# Tuning a minibinder against a Desulfonatronum phosphohydrolase

Our target was a phosphohydrolase from Desulfonatronum.

Target sequence: MSLDVANQTESAHASFPFPDGPEWTERVRTPSSERCREMWALWEMPEHIQMHSLLVTRVALGIAEMVREKILPGLDIDQVLAAAMLHDVAKIYTIRHGGSHSQIGAAWVQERTGNPVVARAVLHHVDWPFAMDLQRYPVSLIVCYSDKRVRHTEIVTLDERFADLQERYGVNAKARHHIQQSLEQGRAIERLFSEGLKVELNAYSFDSRRMV

Starting binder: MDEESKEILEKLYKPVKIRVPGNESIVKEIIEKVKKIMEKLDDVDILESPGFIIFPVKKRKDVLVLDFDPEPDDELLIDVKFSSPGDDDFDFDF

A model of the two together, with the target as the first chain:
């Protein structure tokens, strides 16, 4: 590819919110665990959500290490860590004030960090809107799945997680339908990883000792 | 809220996915049209990044997101999501 064409294309993509492919993954600095904890303090994340987020991070890192080893050697583990730690930063805000914690959280993370991979993973951790393309969206898919395997501060199966959600929130047909669709999406992501890793993730422990 | 802003929000209530040519000028035109609509709302911000744009309306806690997914054959899928406190989907995380 000629340098002149690449330069023109890159300039055009700089005026867009997106590149055409995985090259939009990038060299923007990923916040460390320490920086993520500073953001927790900034946004007043309560202790129980912090503990939940740490457990999701443990699950996400366990998957990410296997994915890097067996599927994607270039996977950026630091991005998985940051996205998992930050995925619920807006949760207490939206419990109090309404709104979508995934969308508001993504806005906060993008504004604070400038890291679009981390912000996108926060944006879509509740509901993944695209094809399950592990090459393009490994961080988002890992975090989305990992959050579905953690109820509060306990690692659970998808079936256990979603049975609990139906019991607590399945108050009408619309709610029950959305919860079922989310379960089916979680199962599809689980199959994607289980097949790629040759591991039965439903039974996987992730070093399941809980923080108390 | 004025009537024009109310009409804009009503049009954005339904989530939609739009498939367009990945042509740069078409994408820029779509983005500029959405920016013009959102700029009519009070207290809106524009957070651009590679791959998506977020328009938080902080006073009202409404958020519009445009998220772009490359498709085969030089097309783009644009996922358009709008949320507001009164009409949001369920919060399943706790």
């Amino acid at each position: 590819m000629s340098l002149d064409v690449a330069n023109q294309t890159e300039s055009a993509h700089a005026s867009f919110p997106f590149p055409d492919g995985p090259e939009w993954t990038e060299r923007v600095r990923t916040p460390s665990s320490e920086r993520c904890r500073e953001m927790w303090a900034l946004w007043e994340m309560p202790e129980h959500i912090q503990m939940h987020s740490l457990l999701v991070t443990r699950v996400a890192l366990g998957i990410a290490e296997m994915v890097r080893e067996k599927i994607l050697p270039g996977l950026d583990i630091d991005q998985v860590l940051a996205a998992a730690m930050l995925h619920d930063v807006a949760k207490i805000y939206t419990i109090r004030h309404g709104g979508s914690h995934s969308q508001i959280g993504a806005a906060w993370v993008q504004e604070r960090t400038g890291n679009p991979v981390v912000a996108r993973a926060v944006l879509h951790h509740v509901d993944w809107p695209f094809a399950m393309d592990l090459q393009r969206y490994p961080v988002s898919l890992i975090v989305c799945y990992s959050d579905k395997r953690v109820r509060h501060t306990e690692i659970v199966t998808l079936d256990e997680r979603f049975a609990d959600l139906q019991e607590r929130y399945g108050v009408n047909a619309k709610a029950r339908h959305h919860i079922q669709q989310s379960l089916e999406q979680g199962r599809a992501i689980e199959r994607l990883f289980s097949e790629g890793l040759k591991v039965e993730l439903n039974a996987y422990s992730f070093d399941s000792r809980r923080m108390v | 809220m004025d009537e024009e802003s109310k009409e804009i929000l009503e049009k954005l209530y339904k989530p939609v996915k739009i498939r367009v040519p990945g042509n740069e000028s078409i994408v820029k035109e779509i983005i500029e049209k959405v920016k013009k609509i959102m700029e009519k709302l009070d207290d809106v911000d524009i957070l651009e990044s590679p791959g998506f744009i977020i328009f938080p309306v902080k006073k009202r806690k409404d958020v519009l997101v445009l998220d772009f997914d490359p498709e085969p054959d030089d097309e783009l899928l644009i996922d358009v999501k709008f949320s507001s406190p009164g009409d949001d989907d369920f919060d399943f995380d706790f």

Every structure and outcome here comes from computational prediction and assessment of the binding interface, with nothing measured in the laboratory.

## 1. F68L + F90L

We began with F68L + F90L, and predicted binding was much weaker. The binder's strand residue Phe68 had rested on target Pro17, and its loop residue Phe90 against target Lys174 and His178. Leucine keeps the greasiness but gives up the flat ring, which may have mattered at either site. The variant could not be placed reliably, so we kept the starting design.

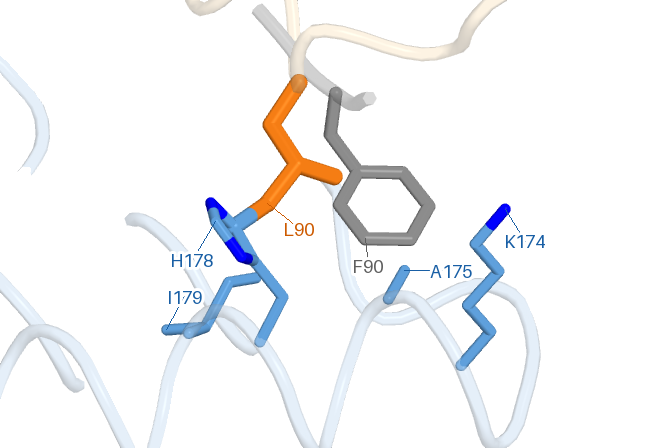
F90L is shown with target Lys174, Ala175, His178 and Ile179, with the old side chain gray, the new one orange and target residues blue. Dashes in these pictures mark polar contacts in a single prediction; the discussion ignores those that don't recur across predictions.

## 2. P50F + P85H

P50F + P85H also weakened predicted binding sharply. Both prolines sat in binder loops, Pro50 grazing target residues including Trp24 and Pro116, and Pro85 brushing target His97 through Gly99. Proline restricts the backbone, so these mutations may have loosened the loops. With no trustworthy model of the complex, that remained a guess.

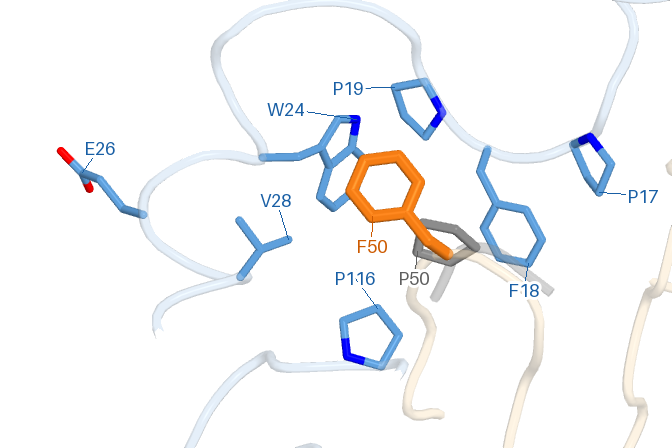
P50F is shown near target Pro17, Pro19, Trp24 and Pro116.

## 3. L77F + F90N

With L77F + F90N, predicted binding was again far weaker. The binder's Leu77, on a strand, had leaned on target Phe130, and phenylalanine added bulk there. Asparagine, meanwhile, replaced the ring that had met target Lys174 and His178 with a small polar group. The pose was uncertain once more, and we could not separate the two effects.

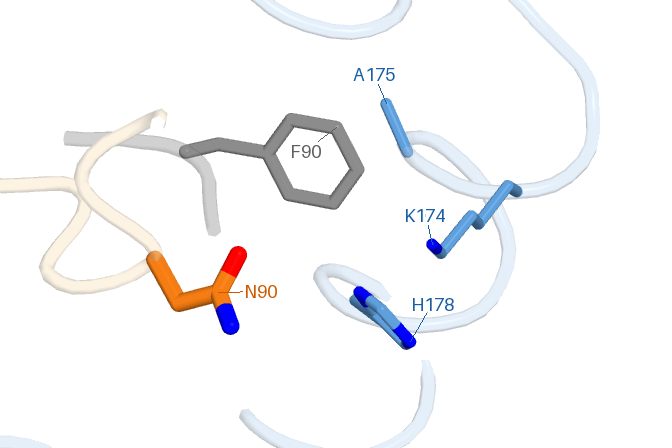
F90N is shown beside target Lys174, Ala175 and His178.

## 4. V16M

The single mutation V16M made predicted binding much stronger, and this variant became the best design so far. Position 16 lay in the binder's first strand, where neither valine nor methionine consistently touched the target. Perhaps the longer, more flexible side chain settled the binder's own fold, but the contacts offered no explanation.

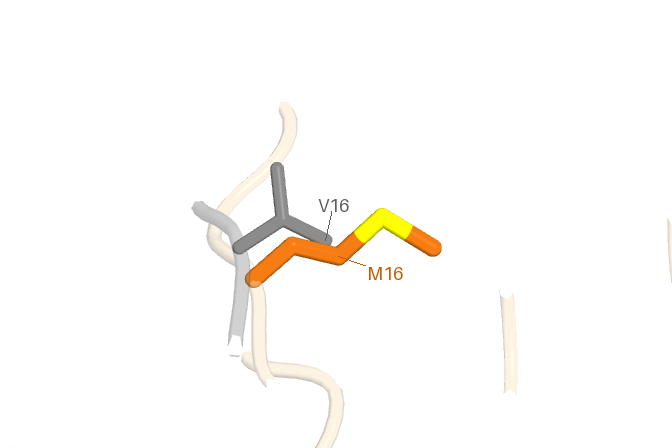
V16M is shown with no target residue close enough to be drawn.

## 5. G22N + D87T

Adding G22N + D87T gave stronger predicted binding, and we carried both forward. Both were in binder loops that had no lasting contact at these positions. The new Asn22 just reached target Phe16, while Thr87 stayed clear. Removing a charge from the binder's acidic tail might have helped, as might replacing a flexible glycine, but neither was tested alone.

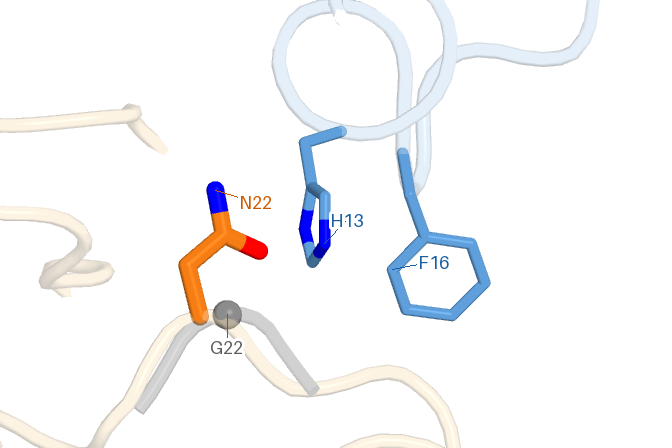
G22N is shown near target His13 and Phe16.

## 6. L77A + D79N

Predicted binding became much weaker with L77A + D79N. These neighbors on a binder strand had together covered target Pro129 and Phe130. Alanine no longer reached Phe130, and Asn79 kept that contact but lost Pro129. Uncovering this hydrophobic patch plausibly cost more than was gained from a new salt bridge between binder Asp91 and target Lys91.

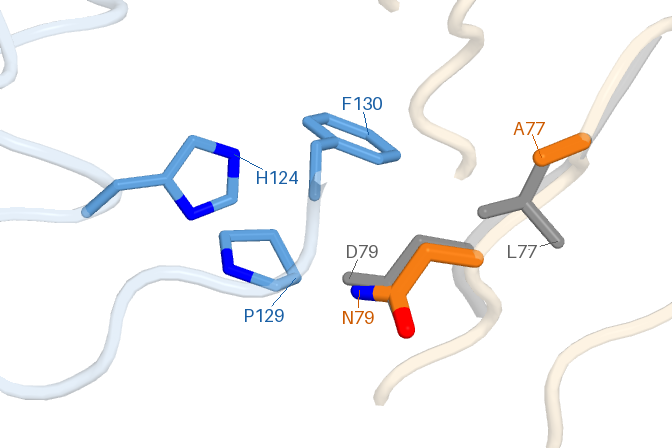
L77A + D79N is shown with target His124, Pro129 and Phe130.

## 7. P50M + P85H

P50M + P85H left predicted binding far weaker than in the best design so far. The binder's Pro50 had nestled against target Pro19 and Trp24, whereas methionine met only Pro19, and binder His85 made no lasting contact. The pose shifted, breaking the salt bridge from binder Lys58 to target Glu111. Both variants lacking these prolines had now fared poorly, though they shared P85H, so we could not single out position 50.

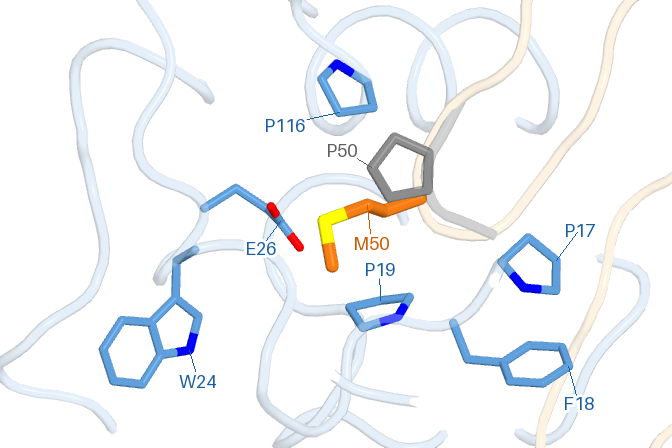
P50M is shown near target Pro19, Trp24 and Pro116.

## 8. P70L

On its own, P70L produced much weaker predicted binding. The binder's Pro70, at the end of a strand, had fitted against target Phe18 and Arg136. Leucine traded that fit for a backbone hydrogen bond to Arg136. Farther away, binder Val63 lost its hold on target Gln103, and the Lys58 salt bridge disappeared. The proline's rigid ring probably helped keep this strand in position.

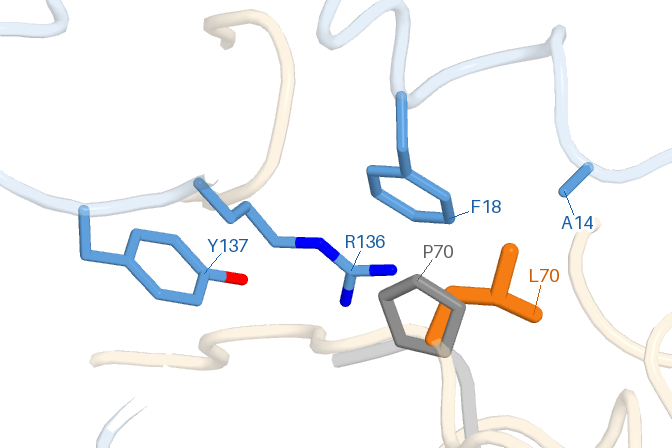
P70L is shown with target Phe18, Arg136 and Tyr137.

## 9. K28R + D91N

K28R + D91N strengthened predicted binding and gave us a new best design so far. Binder position 28, in a helix, had no stable contact before or after. In the binder's tail, Asp91 had hydrogen-bonded to target Thr94 and His101, while asparagine only skimmed target Lys91 and His101. Binder Asp89 picked up a hydrogen bond to His101, and binder Phe68 gained contact with target Phe18. A less acidic tail may have settled better, although the credit belonged to the pair.

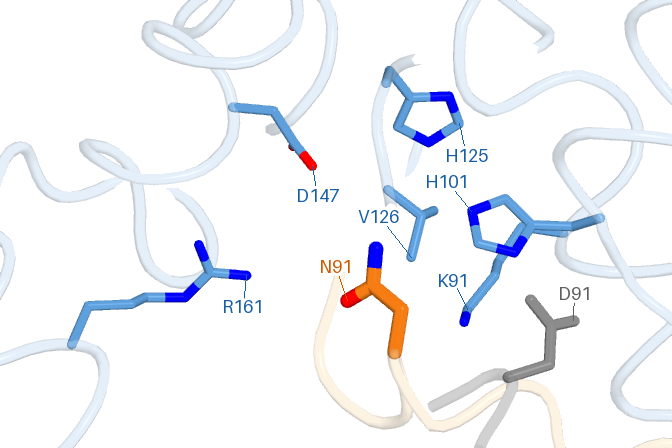
D91N is shown near target Lys91, His101 and Asp147, with the old binder laid onto the new pose.

## 10. K81Y + D93F

Next came K81Y + D93F, with far weaker predicted binding. Binder Lys81, on a strand, had only brushed target Gln103, while tyrosine pressed against Gln103 and Leu123. In the tail, binder Asp93 had formed a hydrogen bond to target His152 and a salt bridge to target Arg168. Phenylalanine could supply neither and moved toward target Val126, Leu165 and Ser182. The new hydrophobic contacts apparently did not repay the lost polar ones, which included binder Val63's backbone bond to Gln103.

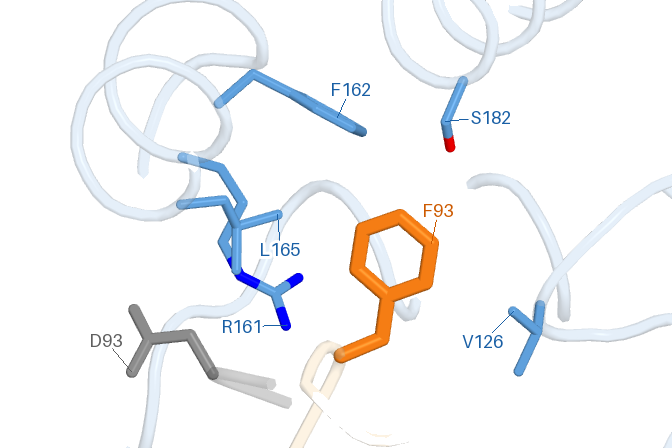
D93F is shown with target Val126, Leu165 and Ser182, with the old binder laid onto the new pose.

## 11. I53V + F82Y

I53V + F82Y looked chemically mild, yet predicted binding was much weaker. Both sat on binder strands, position 53 staying away from the target and position 82 only just reaching target Gln103, before and after. Elsewhere, some contacts formed while others broke, including the binder's Lys58 salt bridge. A disturbance within the binder's sheet was possible, but the local contacts did not explain the loss.

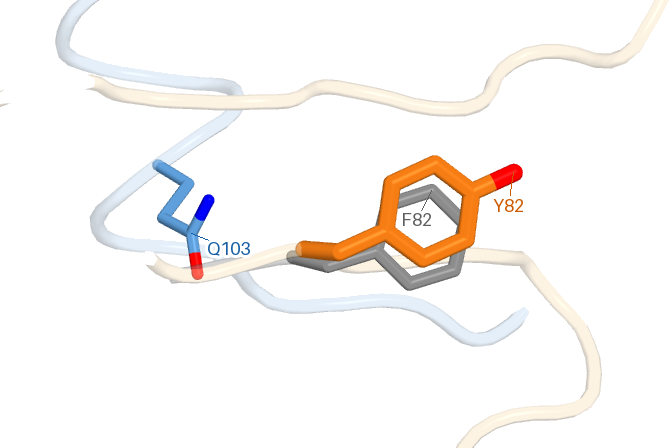
F82Y is shown beside target Gln103.

## 12. K81Y + F90E

For K81Y + F90E, predicted binding dropped steeply. Binder Tyr81 lay against target Gln103, Leu123 and His124. The binder's Phe90 had covered target Lys174, Ala175 and His178, but glutamate left that helix and hydrogen-bonded around target Ser100 to Ser102. Every replacement of Phe90 had accompanied a large loss, suggesting that the ring suited this surface, though a second mutation was always present.

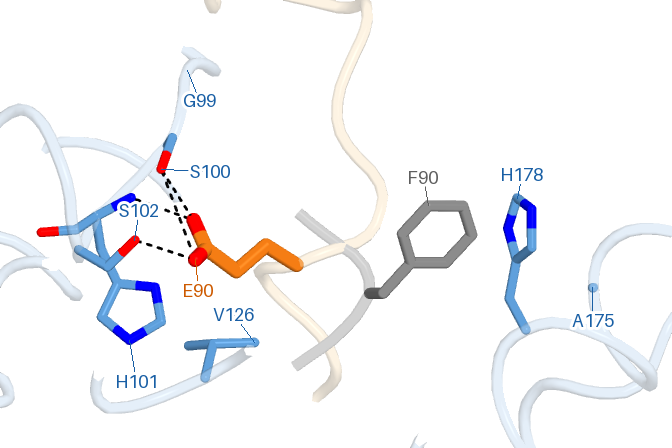
F90E is shown with target Ser100, His101, Ser102, Ala175 and His178.

## 13. P70L + K81Y

Combining P70L + K81Y gave far weaker predicted binding too. Binder Leu70 abandoned target Arg136 and lightly touched target Ser15 and Phe16, while binder Tyr81 hydrogen-bonded to target Gln103. The binder shifted, and the backbone bond to target Arg120 passed from its Gly51 to its Glu48. This fitted the idea that Pro70 helped hold the pose.

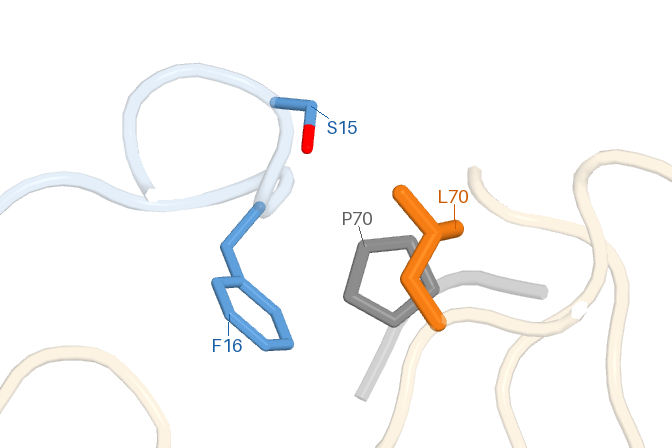
P70L is shown near target Ser15 and Phe16, with the old binder laid onto the new pose.

## 14. N23D + F52L

N23D + F52L left predicted binding essentially unchanged, and we did not keep it. Binder loop position 23 stayed off the target. The strand residue Phe52 had touched target Pro116 and Arg120, and leucine retained only Pro116. Binder Val63 and Val65 lost target Gln103, but binder Ile54 gained target Gln110 and binder Asp67 moved against Arg120. Those exchanges may have roughly canceled.

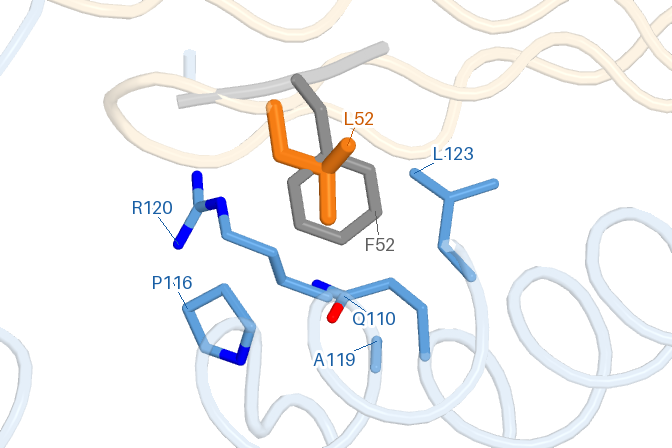
F52L is shown with target Pro116, Ala119, Arg120 and Leu123.

## 15. K81Y

K81Y alone made predicted binding much weaker. Where lysine had hardly met target Gln103, tyrosine contacted Gln103, Leu123 and His124, with a hydrogen bond to the histidine. However, the backbone bonds from binder Val63 to Gln103 and from binder Phe68 to target Arg120 were lost, along with the Lys58 salt bridge. The bulky ring may have wedged the neighboring strand out of place. This mutation could therefore account for the losses in variants 10, 12 and 13, leaving the effects of D93F and F90E uncertain.

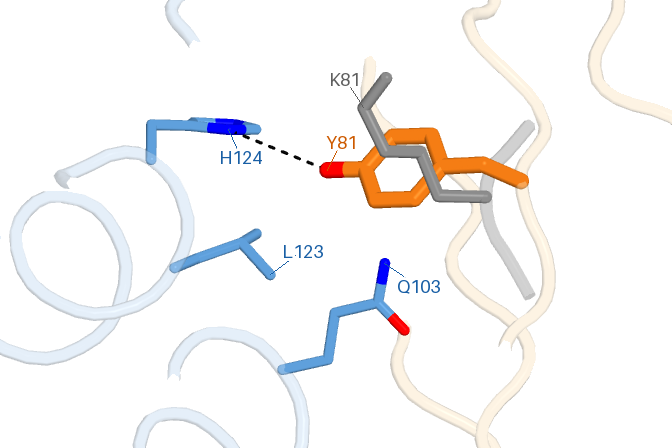
K81Y is shown with target Gln103, Leu123 and His124.

## 16. E48G

With E48G, predicted binding was far weaker. The binder's Glu48, on a strand, had made no persistent target contact, and glycine merely grazed target Gln110. Despite some new contacts in the tail, the binder lost the Lys58 salt bridge and Phe68's backbone bond to target Arg120. Glycine is a poor strand former, so it may have loosened the sheet that presented these residues.

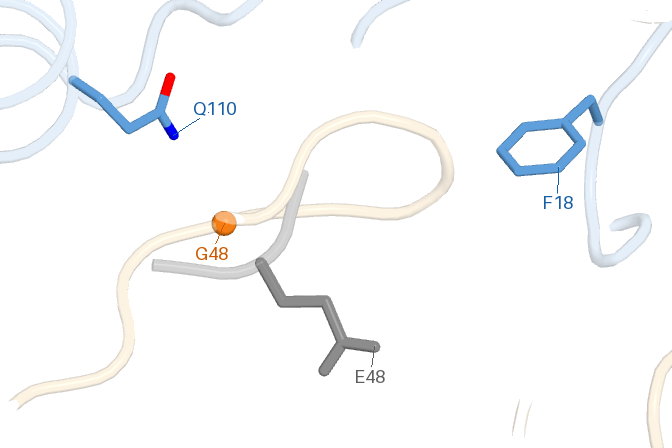
E48G is shown near target Phe18 and Gln110.

## 17. D45K

D45K made no appreciable difference to predicted binding. The binder's strand residue Asp45 had sat near the like charge of target Glu111, and lysine turned that into a salt bridge. Why was there no gain? Binder Lys58 already paired with Glu111, so another partner may have added little. The mutation was not carried forward.

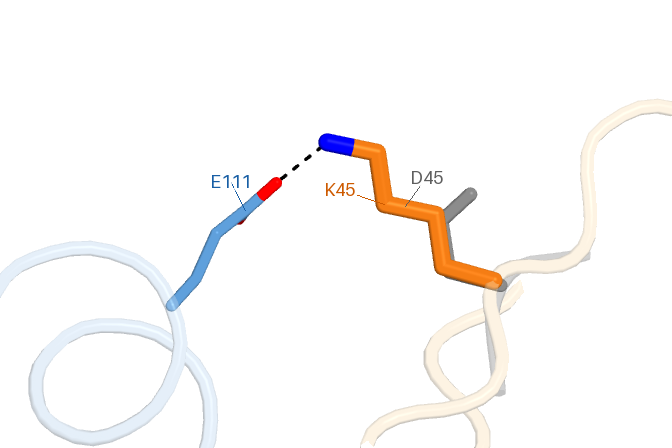
D45K is shown beside target Glu111.

## What this target wants from a binder

The best design overall was variant 9, carrying V16M + G22N + K28R + D87T + D91N. Its predicted binding was much stronger than the starting design's, and its interface was modelled with confidence.

Final binder: MDEESKEILEKLYKPMKIRVPNNESIVREIIEKVKKIMEKLDDVDILESPGFIIFPVKKRKDVLVLDFDPEPDDELLIDVKFSSPGTDDFNFDF

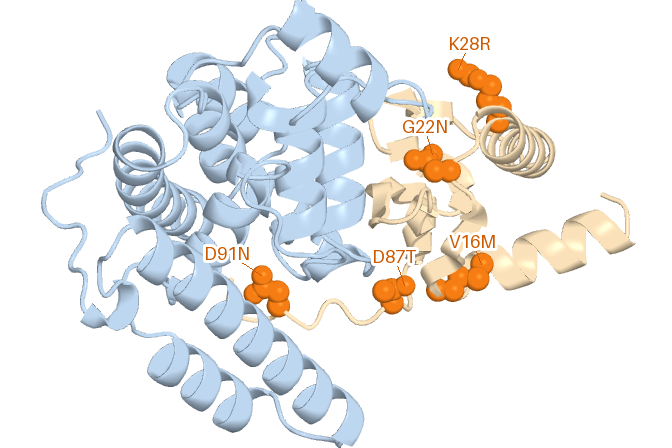
The whole final complex is shown with the target pale blue, the binder pale orange and the side chains that differ from the start as orange spheres.

The predictions favored a binder sheet presenting hydrophobic side chains at positions 47, 54, 63 and 65 to the target helix spanning Gln103 to Glu111 and to nearby Leu123. Binder Leu77 and Asp79 covered target Pro129 and Phe130. Around these patches, binder Lys58 paired with target Glu111, and binder Asp67 with target Arg120 and His124. Most of these roles were inferred from the structures, without individual tests.

In the binder's tail, the models favored aromatic rings: Phe90 at target His178, Phe92 at target Tyr169, and Phe94 at target His48, Ile49 and His52. Acidic residues stayed where they had partners, as binder Asp93 did in target Arg168, while neutral residues at binder positions 87 and 91 accompanied gains. Away from the interface, methionine at binder position 16 gave the largest predicted improvement.

The predictions argued against tyrosine at binder position 81, glycine at 48 and leucine in place of Pro70. Less directly, they also argued against replacing the binder's Phe90, its Leu77 and Asp79 together, or its prolines at 50 and 85 together. Above all, they favored preserving the fit of the binder's sheet over adding local contacts that disturbed it.